Substitutions in a minibinder against an archaeal SCP2 domain-containing protein

The starting design was a 63-residue, three-helix minibinder that lay against its target, an archaeal SCP2 domain-containing protein, mainly through helices 1 and 3. Every structure and binding outcome described here was computed, not measured.

Target sequence: MSSKDILSVIVDGVNANPNVSKEIASWDKIIQFKLSDSPSYYVHVSQGKFSLAEGEKTPASATISAADSVLTEIFTGATDPVKAFLQGKVKISGDIFGAQKLTGIISKARK

Starting design: DDEDDFDVEEEVRYVLFNADDKEEAIRFLRRVIRRLRRRGGLSEEDREKLRILEEYLREVEAQ

The predicted pose of the binder on its target:
């Protein structure tokens, strides 16, 4: 199961949660995921909803770069994103506050 | 251990997930880097953490 497949399930779950929709209601952000070993994908956060799409969207608010397995471990909760970051397994560029909030929501929603 | 007991991971978690704005993130990153450098007996793991944190600070400052 790829990181994109796992994130898709998470996206469906958070889109069904009105507390999340309220938290991100004012967001209009594109978070690009660039994978070293798989096709890229991005999340567009807009109007209190997430959308997930394959490919690249320019300009992105932030870019998260990692191997597919690393993102899989983060999205499933098998690894702490802070540990992965401090091990150099994840790179973040651009708007860190957009990436911060998205990562937090994903961490809370995963299971 | 005053400085050896600070938790690099928890400080970085705050920066990544809880900082209110760019300027606060920069202040926390600089503080974490300073504390890590002052920790005696830096391991290879600690030196790698420093390199990663310094690179990230430059990314944040360039926004």
């Amino acid at each position: 199961m790829s990181s994109k497949d796992i994130l898709s399930v998470i996206v469906d779950g958070v889109n069904a949660n009105p507390n999340v929709s309220k938290e991100i209601a004012s967001w209009d952000k594109i978070i690009q995921f660039k994978l070293s070993d798989s096709p890229s994908y991005y999340v567009h956060v807009s109007q209190g909803k997430f959308s997930l799409a394959e490919g690249e969207k320019t300009p992105a608010s932030a870019t998260i770069s990692a191997a597919d397995s690393v993102l899989t471990e983060i999205f499933t909760g098998a690894t702490d994103p802070v540990k992965a970051f401090l091990q150099g397994k994840v790179k973040i560029s651009g708007d860190i506050f957009g990436a911060q909030k998205l990562t937090g929501i994903i961490s809370k929603a995963r299971k | 251990d005053d400085e050896d007991d600070f938790d690099v991971e928890e400080e970085v978690r705050y920066v990544l997930f809880n900082a209110d704005d760019k300027e606060e993130a920069i202040r926390f990153l600089r503080r974490v880097i300073r504390r890590l450098r002052r920790r005696g007996g830096l391991s290879e793991e600690d030196r790698e953490k420093l390199r990663i944190l310094e690179e990230y600070l430059r990314e944040v400052e360039a926004q």

Binder residues Val12, Leu16, Ile52, Leu53 and Tyr56 covered a hydrophobic patch formed by target Val82, Phe85, Leu86 and Ile96, while helix 2 met target Phe97. Binder Glu9, Arg13 and Glu55 formed salt bridges with target Lys83, Asp80 and Lys91, respectively. Each trial modified the best binder so far, called the working design, and was compared with it.

Trial 1 made p.Glu48Gln in helix 3, where the glutamate had no consistent target contact. The change was predicted to be neutral. Gln48 lay against target Gln87 and hydrogen-bonded to its backbone, but such a bond may gain little over one to water. It was not kept.

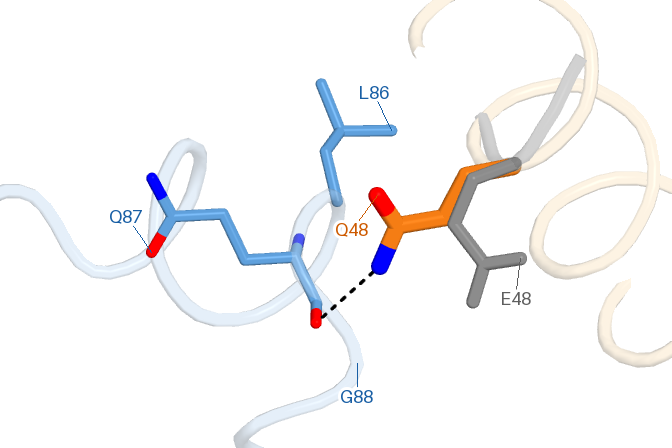
The p.Glu48Gln site, with the old side chain gray, the new one orange, and target Leu86, Gln87 and Gly88 blue. The close-ups each come from a single predicted structure, whose polar contacts are dashed; some don't hold up in repeat predictions, and the text doesn't count them.

Trial 2, p.Ile52Leu, altered a helix 3 residue resting on target Phe85, Leu86, Gln87 and Gly88. With this substitution, binding was expected to be compromised. Leu52 retained only Leu86 and Gly88, and binder Leu16 and Phe17 also lost packing. The particular branching of leucine may have fitted poorly.

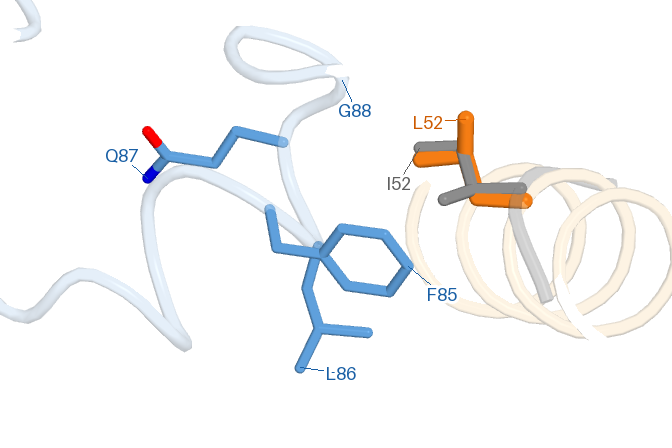
The p.Ile52Leu substitution beside target Phe85, Leu86, Gln87 and Gly88.

In trial 3, p.Glu59Ile replaced a helix 3 glutamate that grazed target Ser93. The modelled interface was about as stable as before, and the substitution was not kept. Ile59 only brushed target Ile92, Gly94 and Ile96, and reduced packing by binder Phe17 and Gln63 may have offset any gain.

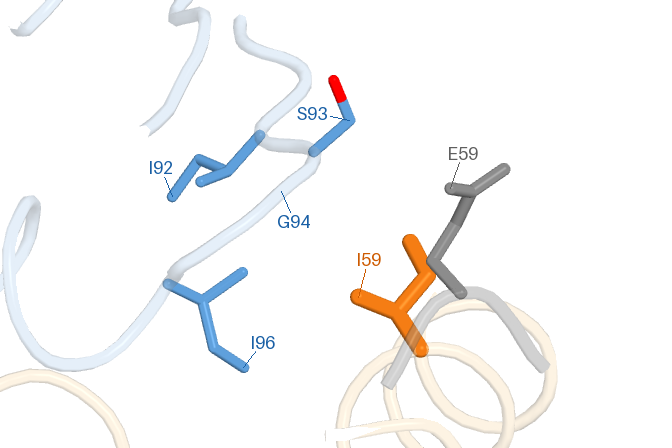
The p.Glu59Ile substitution near target Ile92, Ser93, Gly94 and Ile96.

Trial 4, p.Arg13Ser, removed the helix 1 arginine that paired with target Asp80 and leaned on Val82. This was a predicted setback for binding. Ser13 scarcely reached Val82, and loss of the salt bridge and the long side chain was the likely cause.

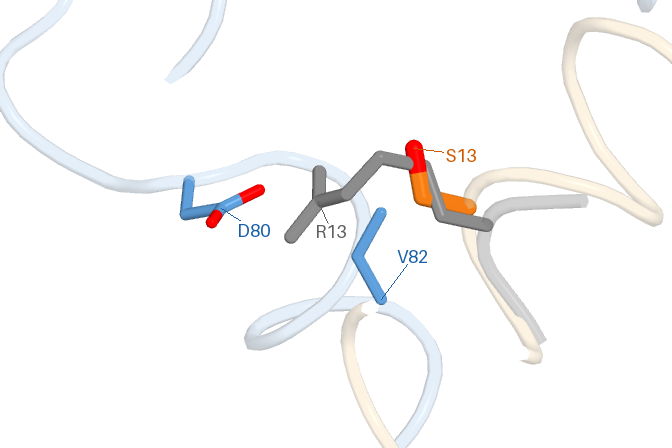
The p.Arg13Ser substitution with target Asp80 and Val82.

Trial 5 combined p.Leu53Glu and p.Tyr56His in helix 3, where the leucine had contacted target Leu86 and the tyrosine target Phe85 and Ile96. The variant was predicted to be a far worse binder and could not be placed reliably on the target. Charge and polarity probably suited this hydrophobic patch badly, although the two effects were not separated.

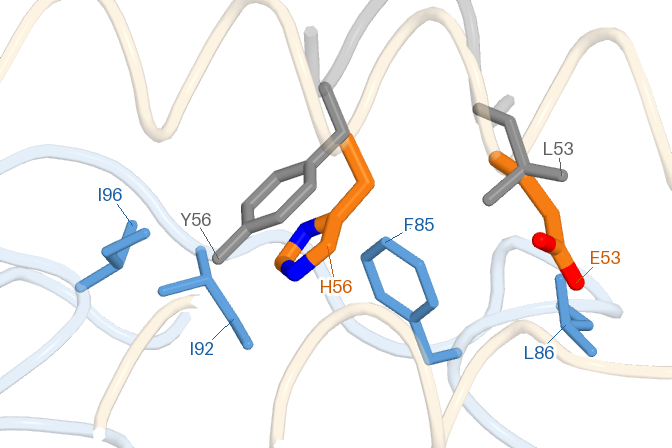
The p.Leu53Glu and p.Tyr56His variant laid onto the earlier design's pose, with target Phe85, Leu86, Ile92 and Ile96.

Trial 6, p.Ile52Gln, returned to the isoleucine lying across target Phe85 to Gly88. Binding was expected to be essentially untouched, and isoleucine stayed. Gln52 retained target Leu86 and Gly88 and added a hydrogen bond to Lys91, which may have compensated for lost packing.

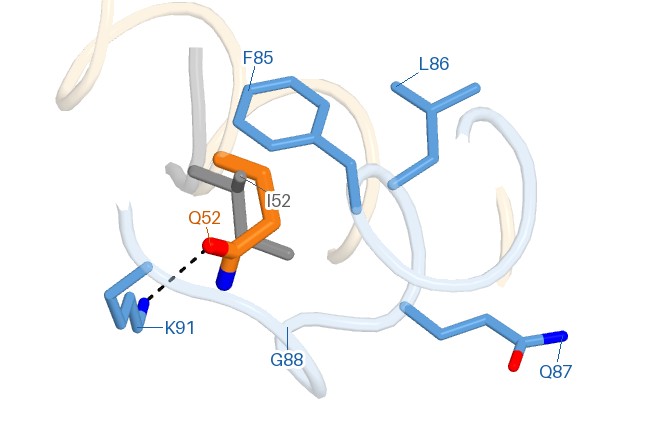
The p.Ile52Gln substitution beside target Phe85 to Gly88 and Lys91.

Trial 7 paired p.Arg13Tyr with p.Leu53Ala. The arginine had engaged target Asp80 and Val82, and the leucine target Leu86. The predicted interface was far less stable, with no dependable pose. Tyrosine cannot form the salt bridge and alanine offers little packing surface, so either or both may have been responsible.

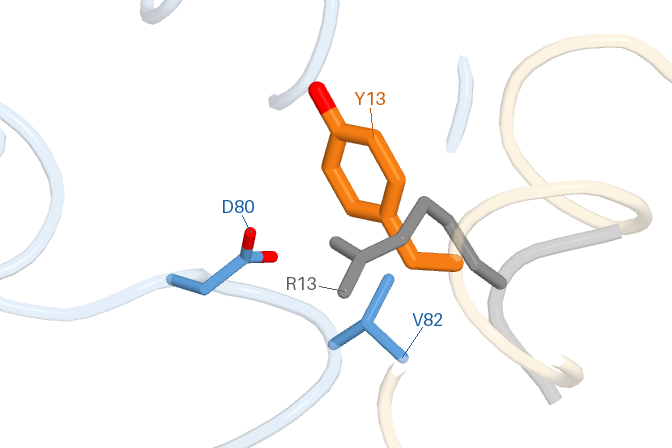
The p.Arg13Tyr substitution with target Asp80 and Val82.

Trial 8, p.Glu9Gln, changed a helix 1 glutamate that paired with target Lys83 but sat near the like-charged Asp80. The substitution was neutral for computed binding and was not adopted. Gln9 rested on target Val82 and Lys83, and the lost attraction and lost repulsion may have cancelled.

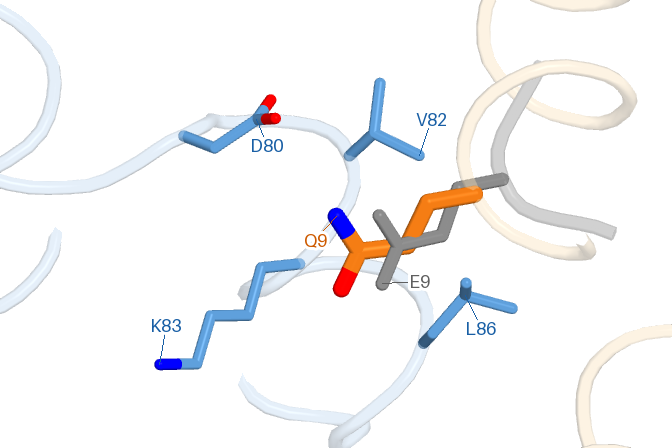
The p.Glu9Gln substitution among target Asp80, Val82, Lys83 and Leu86.

Trial 9 made p.Leu53Met and p.Glu55Gln, at residues that had touched target Leu86 and paired with target Lys91, respectively. The result was predicted to be a worse binder. Met53 still met Leu86, whereas Gln55 had no lasting contact. This suggested a cost from the lost salt bridge, without excluding one from methionine.

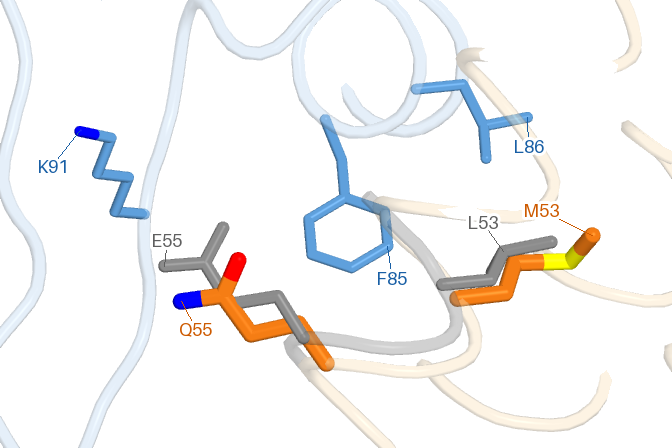
The p.Leu53Met and p.Glu55Gln substitutions with target Phe85, Leu86 and Lys91.

Trial 10 combined p.Ala19Val, at a loop residue with a backbone hydrogen bond to target Gln100, and p.Ile52Val, over target Phe85 to Gly88. With both made, binding was expected to improve, and the variant became the working design. Val19 grazed target Phe97, Val52 sat on target Phe85 and Leu86, and binder Gln63 gained packing on target Ile96 while binder Phe17 lost some of its own. The binder may have settled differently, but neither substitution could be credited alone.

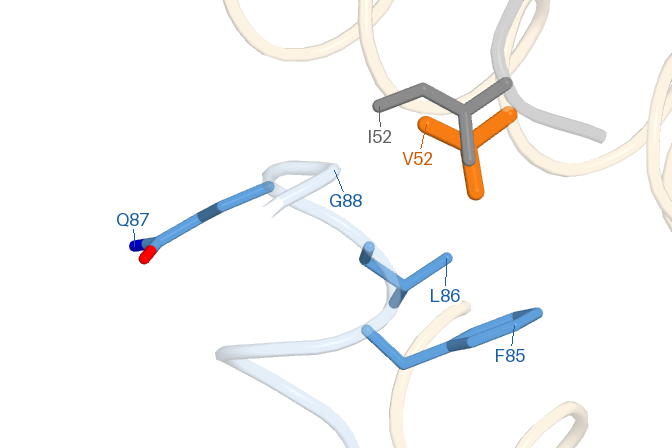
The p.Ile52Val substitution beside target Phe85, Leu86, Gln87 and Gly88.

Trial 11, p.Glu59Leu, replaced a glutamate that now touched target Ser93 and hydrogen-bonded to the backbone of Gly94. The modelled interface was more stable, and the substitution was carried forward. Leu59 only skimmed target Ile92 and Ile96. These contacts did not explain why leucine helped when isoleucine, in the earlier design, had not.

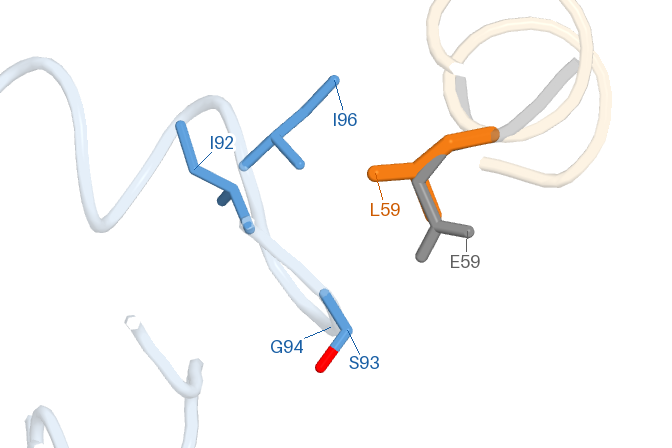
The p.Glu59Leu substitution near target Ile92, Ser93, Gly94 and Ile96.

Trial 12 made p.Glu55Ser and p.Gln63Val. Glu55 had paired with target Lys91, while the terminal Gln63 had hydrogen-bonded to the backbone of target Gly94 and Ile96 and lain against Ile96 and Phe97. The pair was a setback for predicted binding. Ser55 held no contact and Val63 kept only packing on Ile96, so lost polar interactions were the likely reason.

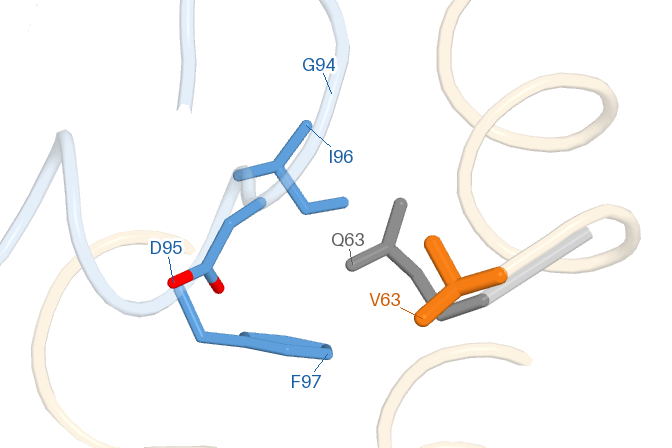
The p.Gln63Val substitution with target Gly94, Asp95, Ile96 and Phe97.

Trial 13 combined p.Asp20Leu, at a loop residue grazing target Phe97 and Gln100, with p.Val60Lys, at a helix 3 residue grazing target Ile96 and Phe97. A far worse binder was predicted. Leu20 settled on Phe97, but Lys60 found no partner, binder Gln63 lost its hold on Ile96, and binder Val19 lost a backbone hydrogen bond it had by then formed to Gln100. A charge beside hydrophobic residues, an altered loop, or both may have been responsible.

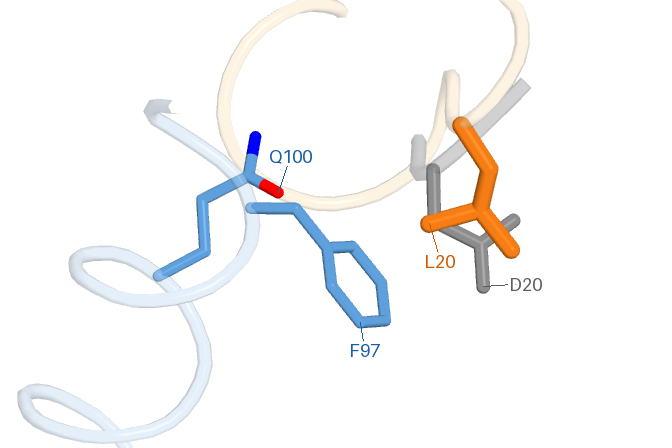
The p.Asp20Leu substitution near target Phe97 and Gln100.

Trial 14 introduced p.Val12Pro and p.Arg13Glu into helix 1. The valine had covered target Val82, Phe85 and Leu86, and the arginine had paired with target Asp80. Binding was expected to be severely compromised, and no reliable pose emerged. Proline probably disrupted the helix, while glutamate may have been repelled by Asp80.

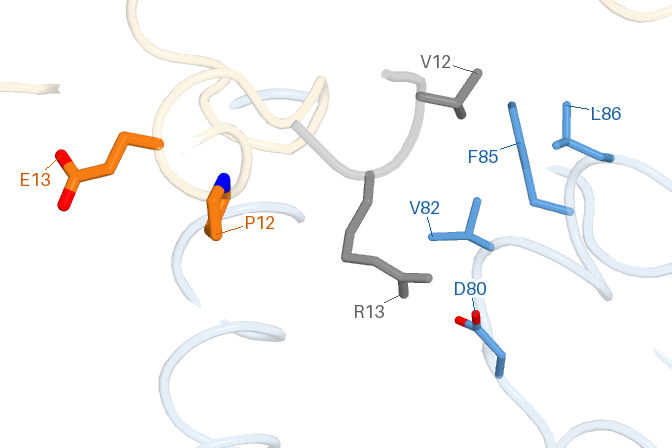
The p.Val12Pro and p.Arg13Glu variant laid onto the earlier design's pose, with target Asp80, Val82, Phe85 and Leu86.

Trial 15 paired p.Asp20Pro, at the light contact with target Phe97 and Gln100, with p.Gln63His, at the residue bonded to target Gly94 and Ile96. The computed interface was far less stable. Pro20 just reached Phe97, and His63 made no persistent contact. The missing hydrogen bonds, a stiffened loop, or both could have accounted for this.

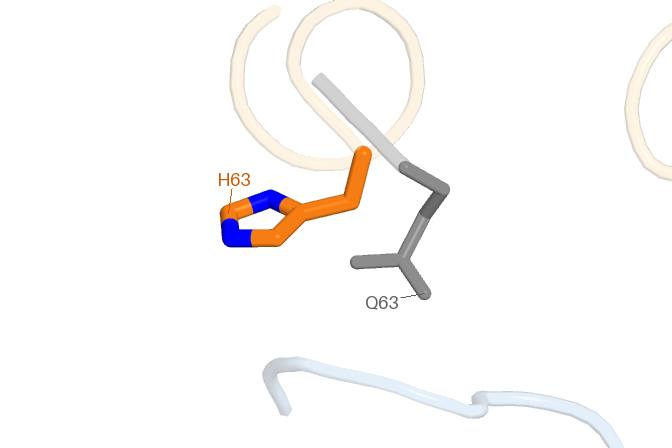
The p.Gln63His substitution, with the old binder laid onto the new pose.

Trial 16 made p.Asp1Ser, at a terminus without regular target contact, and p.Asp20Thr, at the loop residue brushing target Phe97 and Gln100. Together they were a predicted improvement for binding and entered the working design. Their own contacts were unchanged, but binder Val15 gained a backbone hydrogen bond to Gln100, and binder Arg51 no longer lay near the like-charged target Lys91. A subtle loop adjustment or reduced negative charge may have helped.

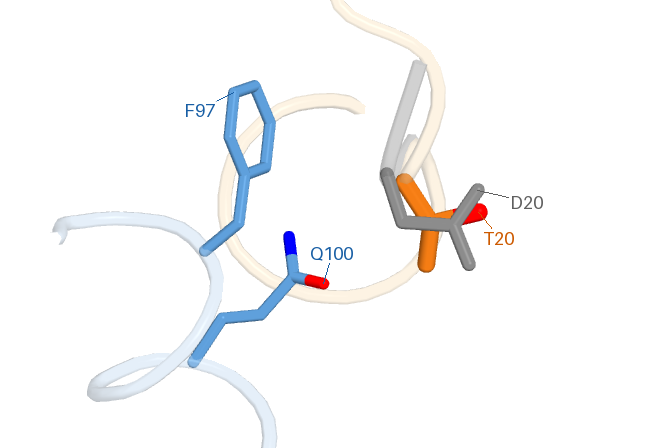
The p.Asp20Thr substitution near target Phe97 and Gln100.

Trial 17 combined p.Lys22Arg and p.Ala25Met in helix 2, where the lysine had grazed target Phe97 and the alanine had rested on it. The modelled interface was about as stable as before, and neither was kept. Both new side chains lay against Phe97, suggesting that extra bulk there added little.

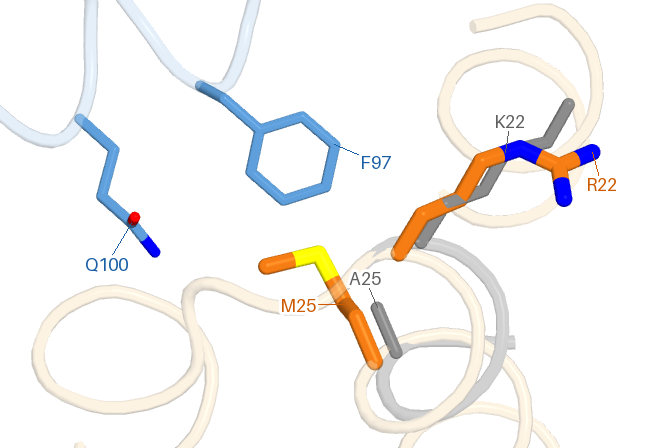
The p.Lys22Arg and p.Ala25Met substitutions with target Phe97 and Gln100.

The best design overall was that of trial 16, carrying p.Asp1Ser, p.Ala19Val, p.Asp20Thr, p.Ile52Val and p.Glu59Leu. It was predicted to bind far better than the starting design, through a confidently modelled interface.

Final design: SDEDDFDVEEEVRYVLFNVTDKEEAIRFLRRVIRRLRRRGGLSEEDREKLRVLEEYLRLVEAQ

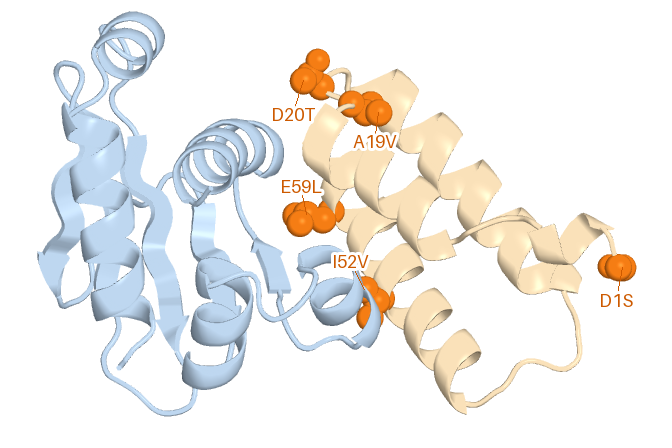
The whole final complex, with the target pale blue, the binder pale orange, and side chains that differ from the start as orange spheres.

Overall, the predictions favored hydrophobic side chains at binder positions 12, 16, 53, 56 and 60, covering target Val82, Phe85, Leu86, Ile96 and Phe97. Around these, they favored binder Arg13 opposite target Asp80 and, on evidence from paired substitutions, Glu55 opposite target Lys91 and Gln63 bonded to the target backbone at Gly94 and Ile96. The backbone of binder residues 15, 16 and 19 held target Gln100, and alanine sufficed at binder position 25. Binder Leu59 was the only gain isolated to one substitution, whereas Val52 was favored together with Val19, and Thr20 together with Ser1. The predictions argued against leucine at 52 and serine at 13. The largest predicted losses came from pairs that put charge into the hydrophobic face, introduced proline into helix 1 or the following loop, or removed the arginine at 13 while shrinking Leu53.